# Mutations in an antibody Fv designed against a PilZ domain-containing protein

Target, a PilZ domain-containing protein from Pseudomonadota: MDEINERRQRQRVIVDQDSATVFRLSCDGAPMHVRDVSLDGFAMQAATAPDARHEFAFRLEHSRLPGVITGRAQVVNYARGVTADSGVAGCRILSVDGDGGEMLAQWLSEHVTRVASLPLTADEARHIVAGPSLV

Starting Fv, with heavy and light chains each numbered sequentially: VH: EVQLVQSGAEVKKPGSSVKVSCKASGGTFSRYDISWVRQAPGQGLEWMGVIRPKFGKTNYAQKFQGRVTITADESTSTAYMELSSLRSEDTAVYYCARSGVLKPQLDYWGQGTLVTVSS VL: NFMLTQPHSVSESPGKTVTISCTRSSGSIGDDLVQWYQQRPGSAPTTVIYENSKRPSGVPDRFSGSIDSSSNSASLTISGLKTEDEADYYCQSIDDSLASKVFGGGTKLTVL

Predicted complex (target, then binder):
């Protein structure tokens, strides 16, 4: 059950941290708190369930690496949190402008390498980013 | 509910070897790295090495390269550390400690195993 | 390879603030994430700070971590000091070239 879900999903990289925000997300120009990012989606805080079919423009920035990733995404699910403002909207990426896909892979690889328990080779980091989620 | 339970204290002669076990429960063993850290009496923590059980990948601190062997048995969720050619300065408490693959901290520690090397 | 240097001991009164330093001997302190562990006598260490400044669940917010590039050091700051904070504290980082974890020498905190 959990293994099947992990095999079907890309590695979600946890990026939400209190004071040292590494990734900054905006959706249709509105800043959003992003919890995790993968090559094909992201999760963000949402106090109320958004319309699951709405598409939106997204903009993603990294605190240390140059560039901006833009594209289109769509809400695909919503999980209510333990408090009213702790709900999470899951989003899939529909398209990424320009070379944003390679840029996203680079940003995710850098992040997993930085937080890894053992140092990762570049190939290992790419494999983790492109593969199913680890615990 | 994660627990790391280590084997009991040992008394060893110089020149011999010791093998300490670390049994993990309360999680999926193969998704974590297991480090070994020792602490001589009154001294600080000293990292010895690590294994990622899923792939059998190991790394050892340079000081222990050639004397330490870390292994794992996934079927029993047990990691092992063997230290050979023991000397009196190897007297220490030996800890196993766990980290997630994408987590930099050692978040769960065993209770420690005292190894005393004396003639 | 590098060393992490901590003061051997620090002391301070209850209610006050103490800062424990962790200085990296070569390379930049900011290159690798820093963790802090608390160890009480007879017990295994526990994490109080990870990823430079983050607290695990259950660690009070009077524990904070920071990085200072100019002194090439990390710091653990404990405000509102309590007698239960009396323990040994270790910083830890990663040496990428050796694929090894590196501990500082440890600091004994006495709460007078």
């Amino acid at each position: 059950m959990d293994e099947i879900n992990e095999r079907r999903q890309r590695q979600r990289v946890i990026v939400d941290q209190d004071s040292a925000t590494v990734f900054r997300l905006s959706c249709d120009g509105a800043p959003m708190h992003v919890r995790d990012v993968s090559l094909d989606g992201f999760a963000m805080q949402a106090a109320t369930a958004p319309d699951a079919r709405h598409e939106f423009a997204f903009r993603l920035e990294h605190s240390r690496l140059p560039g901006v990733i833009t594209g289109r995404a769509q809400v695909v699910n919503y999980a209510r949190g333990v408090t009213a403002d702790s709900g999470v909207a899951g989003c899939r990426i529909l398209s990424v402008d320009g070379d944003g896909g390679e840029m996203l892979a680079q940003w995710l690889s850098e992040h997993v390498t930085r937080v890894a328990s053992l140092p990762l080779t570049a190939d290992e980091a790419r494999h983790i980013v492109a593969g199913p989620s680890l615990v | 509910e994660v627990q790391l339970v280590q084997s009991g204290a040992e008394v060893k002669k110089p020149g011999s070897s010791v093998k300490v076990s670390c049994k993990a429960s309360g999680g999926t063993f193969s998704r974590y790295d297991i480090s070994w850290v020792r602490q001589a009496p009154g001294q600080g923590l000293e990292w010895m090495g690590v294994i990622r059980p899923k792939f059998g990948k190991t790394n050892y601190a340079q000081k222990f390269q050639g004397r330490v062997t870390i292994t794992a048995d996934e079927s029993t969720s047990t990691a092992y550390m063997e230290l050979s050619s023991l000397r009196s300065e190897d007297t220490a408490v030996y800890y196993c400690a766990r980290s997630g693959v994408l987590k930099p901290q050692l978040d769960y520690w065993g209770q420690g195993t005292l190894v005393t090397v004396s003639s | 390879n590098f060393m992490l240097t901590q003061p051997h001991s620090v002391s301070e009164s209850p209610g006050k603030t103490v800062t424990i330093s962790c200085t990296r001997s070569s390379g930049s302190i900011g290159d690798d994430l820093v963790q802090w562990y608390q160890q009480r006598p007879g017990s295994a260490p526990t994490t109080v700070i990870y990823e430079n400044s983050k607290r695990p669940s259950g660690v009070p917010d009077r524990f904070s971590g920071s990085i200072d590039s100019s002194s090439n050091s990390a710091s653990l700051t404990i405000s509102g000091l309590k007698t239960e904070d009396e323990a040994d504290y270790y910083c830890q980082s990663i040496d990428d070239s050796l694929a090894s974890k590196v501990f500082g020498g440890g600091t004994k905190l006495t709460v007078l």

All structures and effects on binding described here are computed estimates, presumably sensible but not measured.

## Heavy loops at the target's C-terminus

The first candidate, heavy R31N in CDR-H1, is predicted to help binding. The arginine lies against target V135, whereas asparagine only grazes target L134 and V135. Reduced contact does not explain the gain, although a small neutral residue may suit these hydrophobic neighbours better than a long charged one. This candidate becomes the incumbent, the design on which further mutations are made.

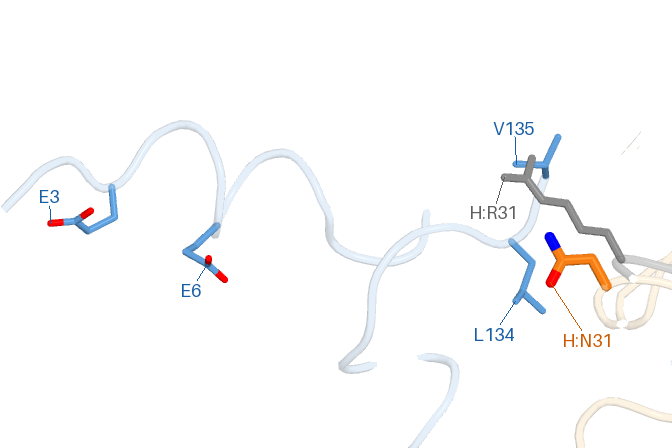
Heavy R31N near target L134 and V135, with the old side chain in gray, the new one in orange and target residues in blue. In every panel, a dashed line is a polar contact in that particular model; the discussion ignores those that don't recur across predictions.

Heavy K54I, in CDR-H2, outperforms the incumbent in modelled binding and is carried forward. Both residues rest on target L134, but isoleucine presumably makes a better partner because it brings no charge to a nonpolar surface. Nearby, heavy W47 replaces heavy R52 in packing against target L118.

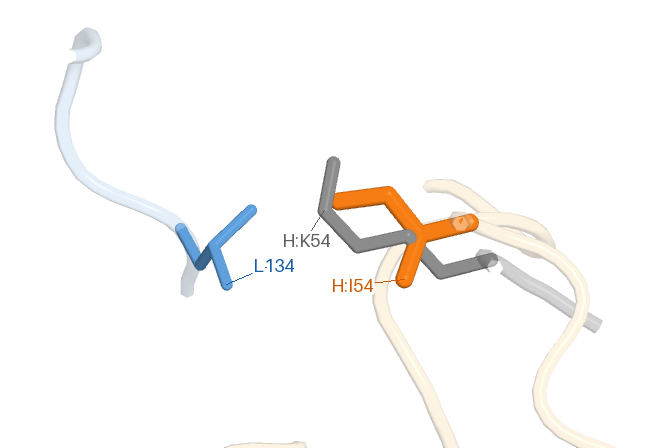
Heavy K54I beside target L134.

## Around the target's R114 to P119 segment

With light L33D in CDR-L1, predicted affinity decreases, and the incumbent stands. Leucine covers target R114 and V115, while aspartate makes no lasting contact, despite the positive charge on that arginine. Loss of nonpolar packing is a plausible cause. Heavy-chain contacts also rearrange, including loss of the hydrogen bond from heavy D33 to target S117.

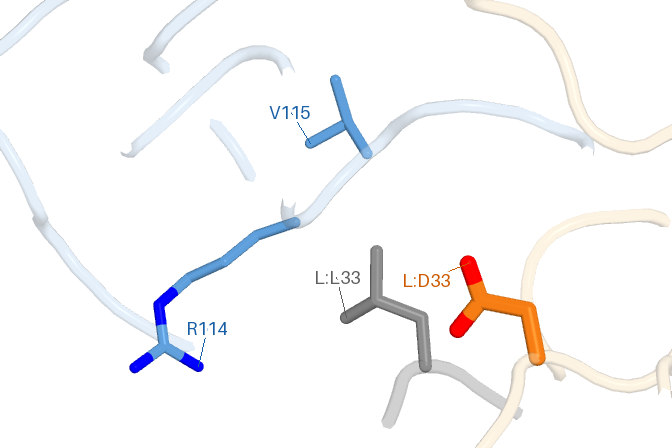
Light L33D with target R114 and V115.

In the light L98A candidate, computed recognition of the target is about equal to the incumbent's. Neither residue at this CDR-L3 position engages the target consistently, so shortening the side chain probably removes little of value. The mutation is not kept.

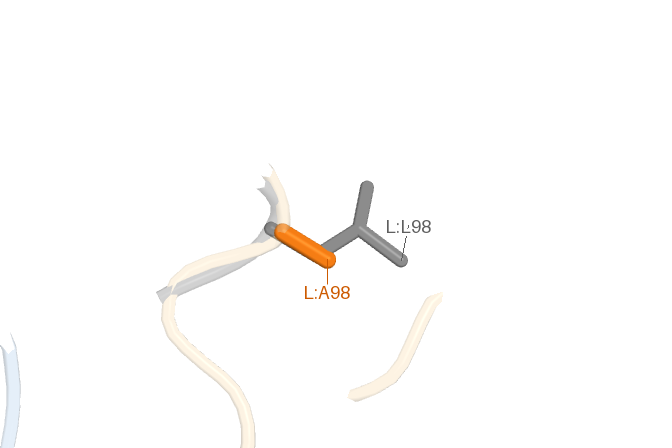
Light L98A, with no target residue near enough to be drawn.

The heavy S99T mutation in CDR-H3 seems to hurt predicted binding and is dropped. Serine hydrogen-bonds to target S117, which threonine hardly contacts. Both carry a hydroxyl, so the added methyl group may prevent it from taking up the required orientation.

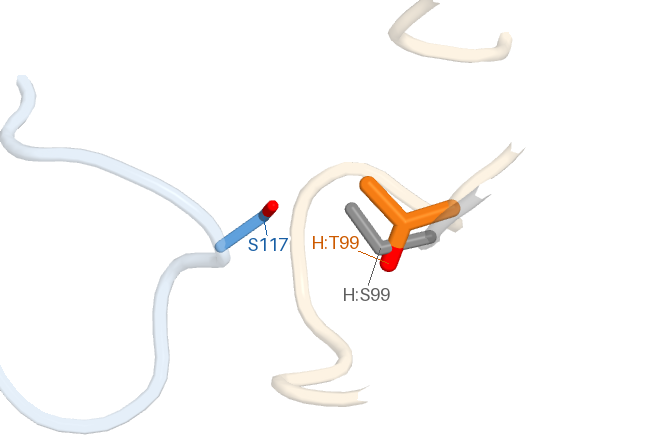
Heavy S99T next to target S117.

Heavy R52L + light A99V + light K101G is expected to hurt binding severely and is rejected. In the incumbent, heavy R52 hydrogen-bonds to the backbone of target L118 and P119, light A99 sits against target P119, and light K101 bonds to both the backbone and side chain of target S117. The candidate cannot be placed reliably on the target. Removing two side-chain donors may leave this loop unanchored, but the mutations' effects cannot be separated.

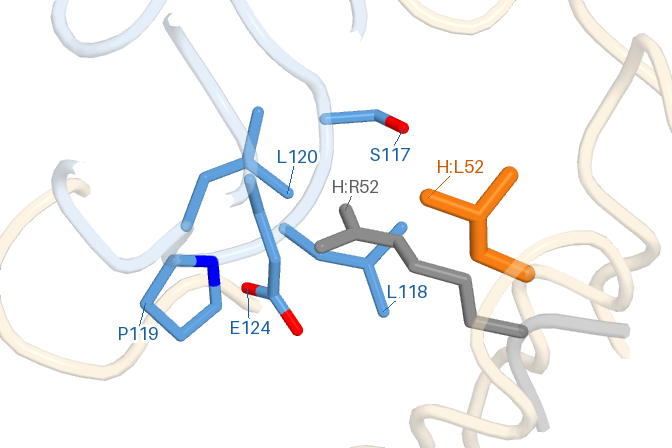
Heavy R52L with target S117, L118, P119, L120 and E124.

Heavy D33T, in CDR-H1, falls far short of the incumbent in modelled binding and is discarded. Aspartate hydrogen-bonds to target S117, while threonine scarcely reaches it. Bonds from heavy R52 to the target L118 backbone and between the backbones of heavy K103 and target S117 also disappear, suggesting that the surrounding polar network is disturbed.

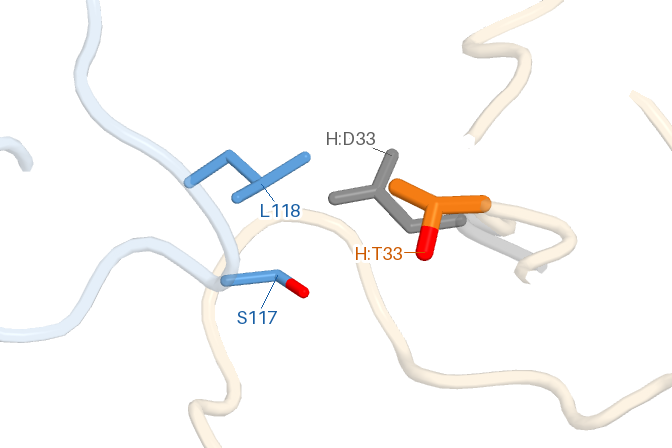
Heavy D33T near target S117 and L118.

## CDR-L2 and the loops facing target I128

With light K54N in CDR-L2, predicted affinity holds. Lysine lies along target Q17 and D18. Asparagine keeps the contact with target Q17 and adds a hydrogen bond to its backbone, perhaps offsetting the lost contact with target D18. The incumbent retains lysine.

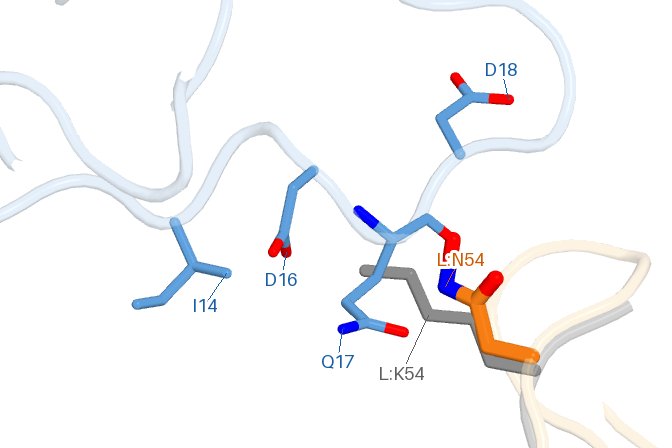
Light K54N with target I14, D16, Q17 and D18.

In the heavy L102M candidate, computed recognition is poorer than in the incumbent, so leucine stays. Both side chains reach from CDR-H3 to target Q11, V112 and I128, and contacts alone do not account for the decline. Branched leucine may fit this largely hydrophobic site better than the more flexible methionine.

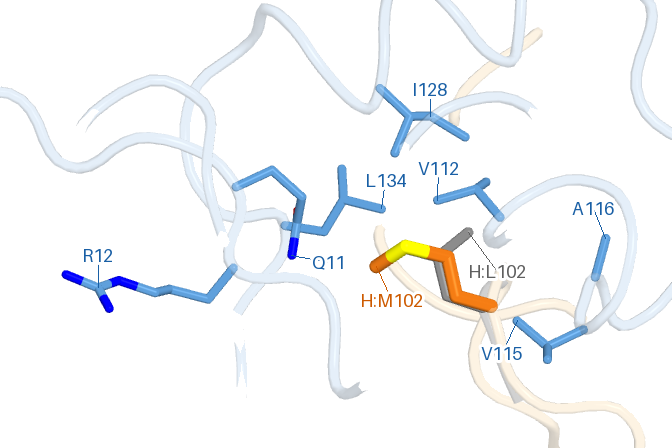
Heavy L102M among target Q11, V112, V115, A116 and I128.

Heavy R52W + heavy V101W + light I94M seems to hurt predicted binding greatly and is not adopted. Besides the backbone-binding arginine, it replaces heavy V101, which touches target L134 and pairs its backbone with target S117, and light I94, which rests on target P119. No dependable arrangement of the complex emerges. Two tryptophans could overcrowd the interface, though no single mutation can be blamed.

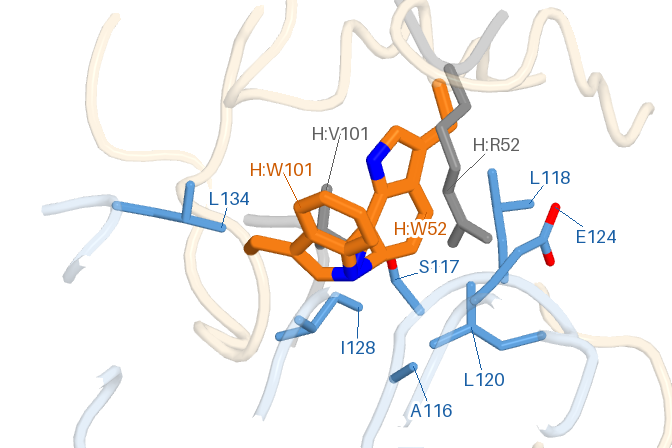
Heavy R52W + heavy V101W with target S117, L118, E124, I128 and L134.

Heavy F55L, in CDR-H2, is predicted to matter little for binding and is not retained. Phenylalanine spans target E124, H127 and I128, whereas leucine meets only target E124. The ring's wider coverage therefore appears dispensable.

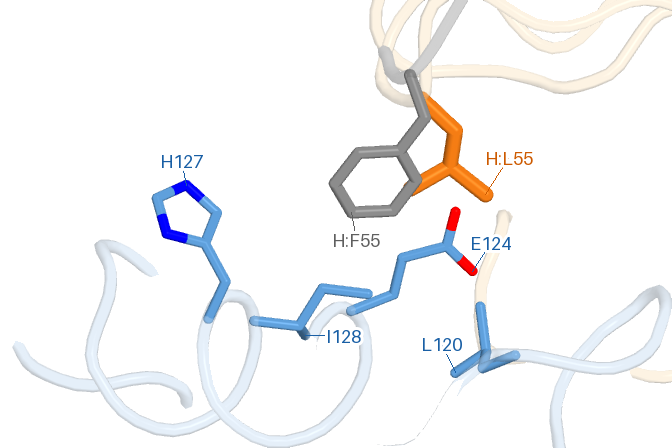
Heavy F55L beside target L120, E124, H127 and I128.

Heavy L102K underperforms the incumbent in modelled binding by a wide margin and is rejected. Where leucine nestles against target Q11, V112 and I128, the lysine candidate has no well-defined binding mode. Burying a charge there is probably costly, which would explain why lysine fares worse than uncharged methionine.

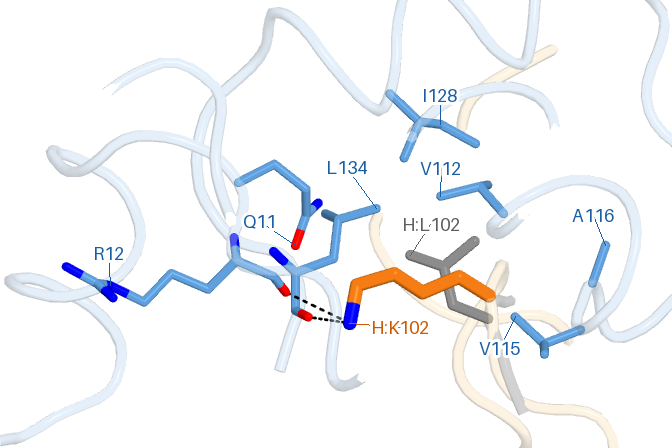
Heavy L102K among target Q11, R12, V112 and I128.

After light K54T, expected affinity is essentially unchanged, and the incumbent remains. Like asparagine, threonine gives up target D18 while touching target Q17 and hydrogen-bonding to its backbone. Together these candidates suggest that the position does not need a positive charge.

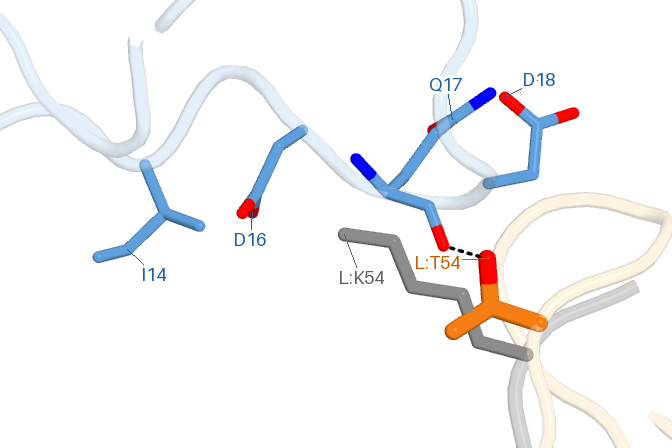
Light K54T with target I14, D16, Q17 and D18.

In the heavy R52Q candidate, predicted recognition roughly matches the incumbent's, and arginine stays. Its hydrogen bonds to the backbone of target L118 and P119 give way to a faint contact with target L118, while heavy F55 trades target H127 for L120. Those bonds thus seem expendable, and their loss alone is unlikely to explain the earlier combinations containing heavy R52L or R52W.

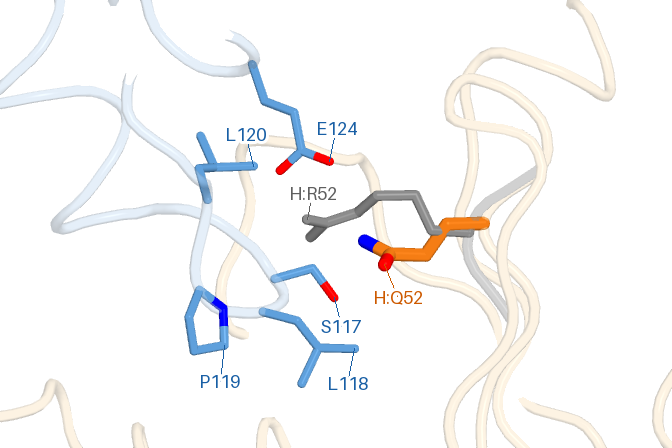
Heavy R52Q near target S117, L118, P119 and L120.

The light S53T mutation in CDR-L2 seems to do nothing for computed binding and is left out. Either residue only skims target S19, so the extra methyl group presumably has little to act on.

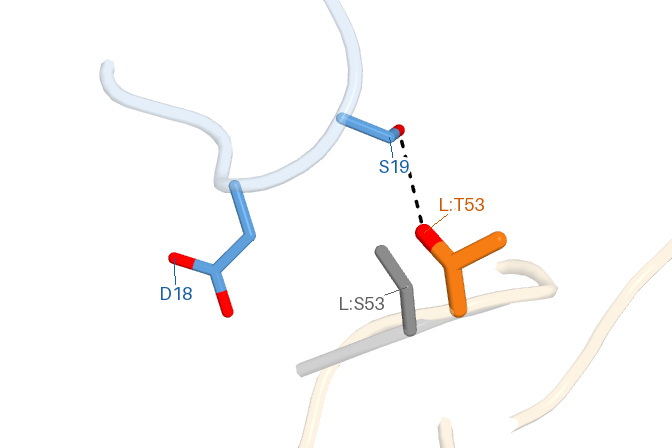
Light S53T beside target D18 and S19.

## CDR-H3 with CDR-L3 and CDR-H1

Heavy P104K + light D96T + light A99T is predicted to help binding and becomes the incumbent. Heavy P104 only brushes target V115, A116 and S117. Lysine instead hydrogen-bonds to the backbone of target R114 and A116 and lies against target V115 and A116. Light T96 keeps the aspartate's contact with target P119, while light position 99 switches from target P119 to L118.

Unlike proline, lysine can donate hydrogen bonds, which may suit exposed carbonyls where the target's helix ends. Its contribution is not isolated from those of the threonines, however. The bond from heavy D33 to target S117 disappears despite the improvement, so the penalty for heavy D33T may involve more than that bond.

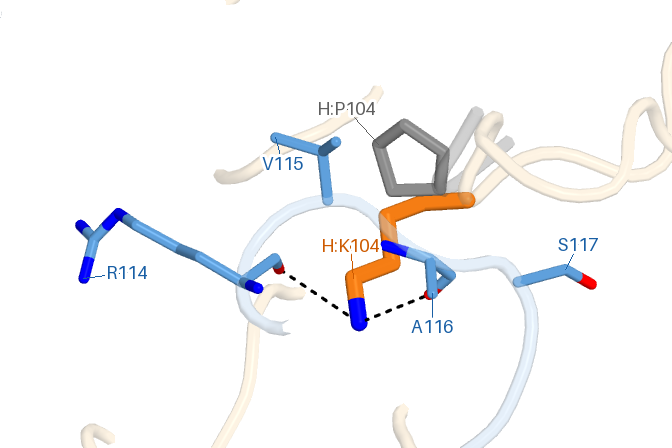
Heavy P104K with target R114, V115, A116 and S117.

Heavy N31W + heavy V101N + light T99Y trails far behind the incumbent in modelled binding and is discarded. Heavy N31 touches target L134, and tryptophan extends this to target H127, I128, G131 and P132. Light Y99 likewise adds target S117 and P119 to the threonine's contact with target L118. Heavy N101, however, loses valine's backbone pairing with target S117 and its firm contact with target L134. The Fv shifts, and heavy I54 also leaves target L134. The larger rings may gain surface by displacing better interactions, or the asparagine may unsettle CDR-H3.

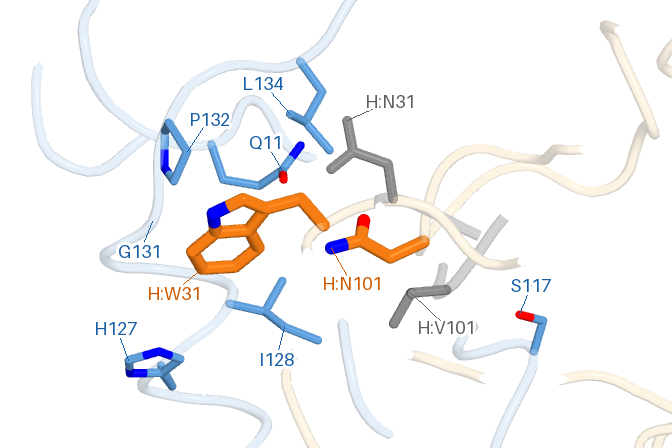
Heavy N31W + heavy V101N with target S117, H127, I128, P132 and L134.

## The resulting interface

The best design carries heavy R31N + K54I + P104K and light D96T + A99T. It is predicted to bind far better than the starting Fv, with moderate confidence in the modelled interface.

Its sequence: VH: EVQLVQSGAEVKKPGSSVKVSCKASGGTFSNYDISWVRQAPGQGLEWMGVIRPIFGKTNYAQKFQGRVTITADESTSTAYMELSSLRSEDTAVYYCARSGVLKKQLDYWGQGTLVTVSS VL: NFMLTQPHSVSESPGKTVTISCTRSSGSIGDDLVQWYQQRPGSAPTTVIYENSKRPSGVPDRFSGSIDSSSNSASLTISGLKTEDEADYYCQSIDTSLTSKVFGGGTKLTVL

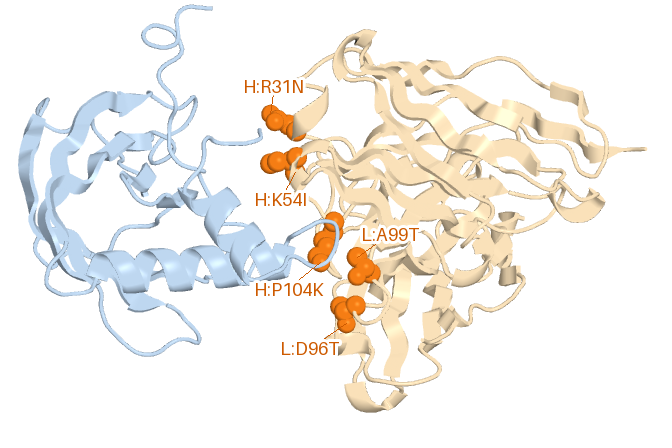
The whole final complex, with the target in pale blue, the Fv in pale orange and side chains that differ from the start as orange spheres.

The predictions favor precise hydrogen bonding along target R114 to P119. Target S117 is held by the small hydroxyl side chain of heavy S99, the backbone of heavy V101 and the lysine at light 101, with aspartate preferred to threonine at heavy 33. Heavy K104 adds a long donor for the target's backbone, although it is supported only together with light T96 and T99.

Around this polar core they favor branched aliphatic side chains: leucine at heavy 102 for target V112 and I128, isoleucine at heavy 54 for target L134, and leucine over aspartate at light 33. Asparagine is preferred to arginine at heavy 31. Light 53, 54 and 98 tolerate the substitutions tried, as do heavy 52 with glutamine and heavy 55 with leucine.

The predictions argue against placing charge at heavy 102 or light 33, against even conservative mutations at heavy 99 and 102, and against introducing several bulky residues together, even when they touch more of the target.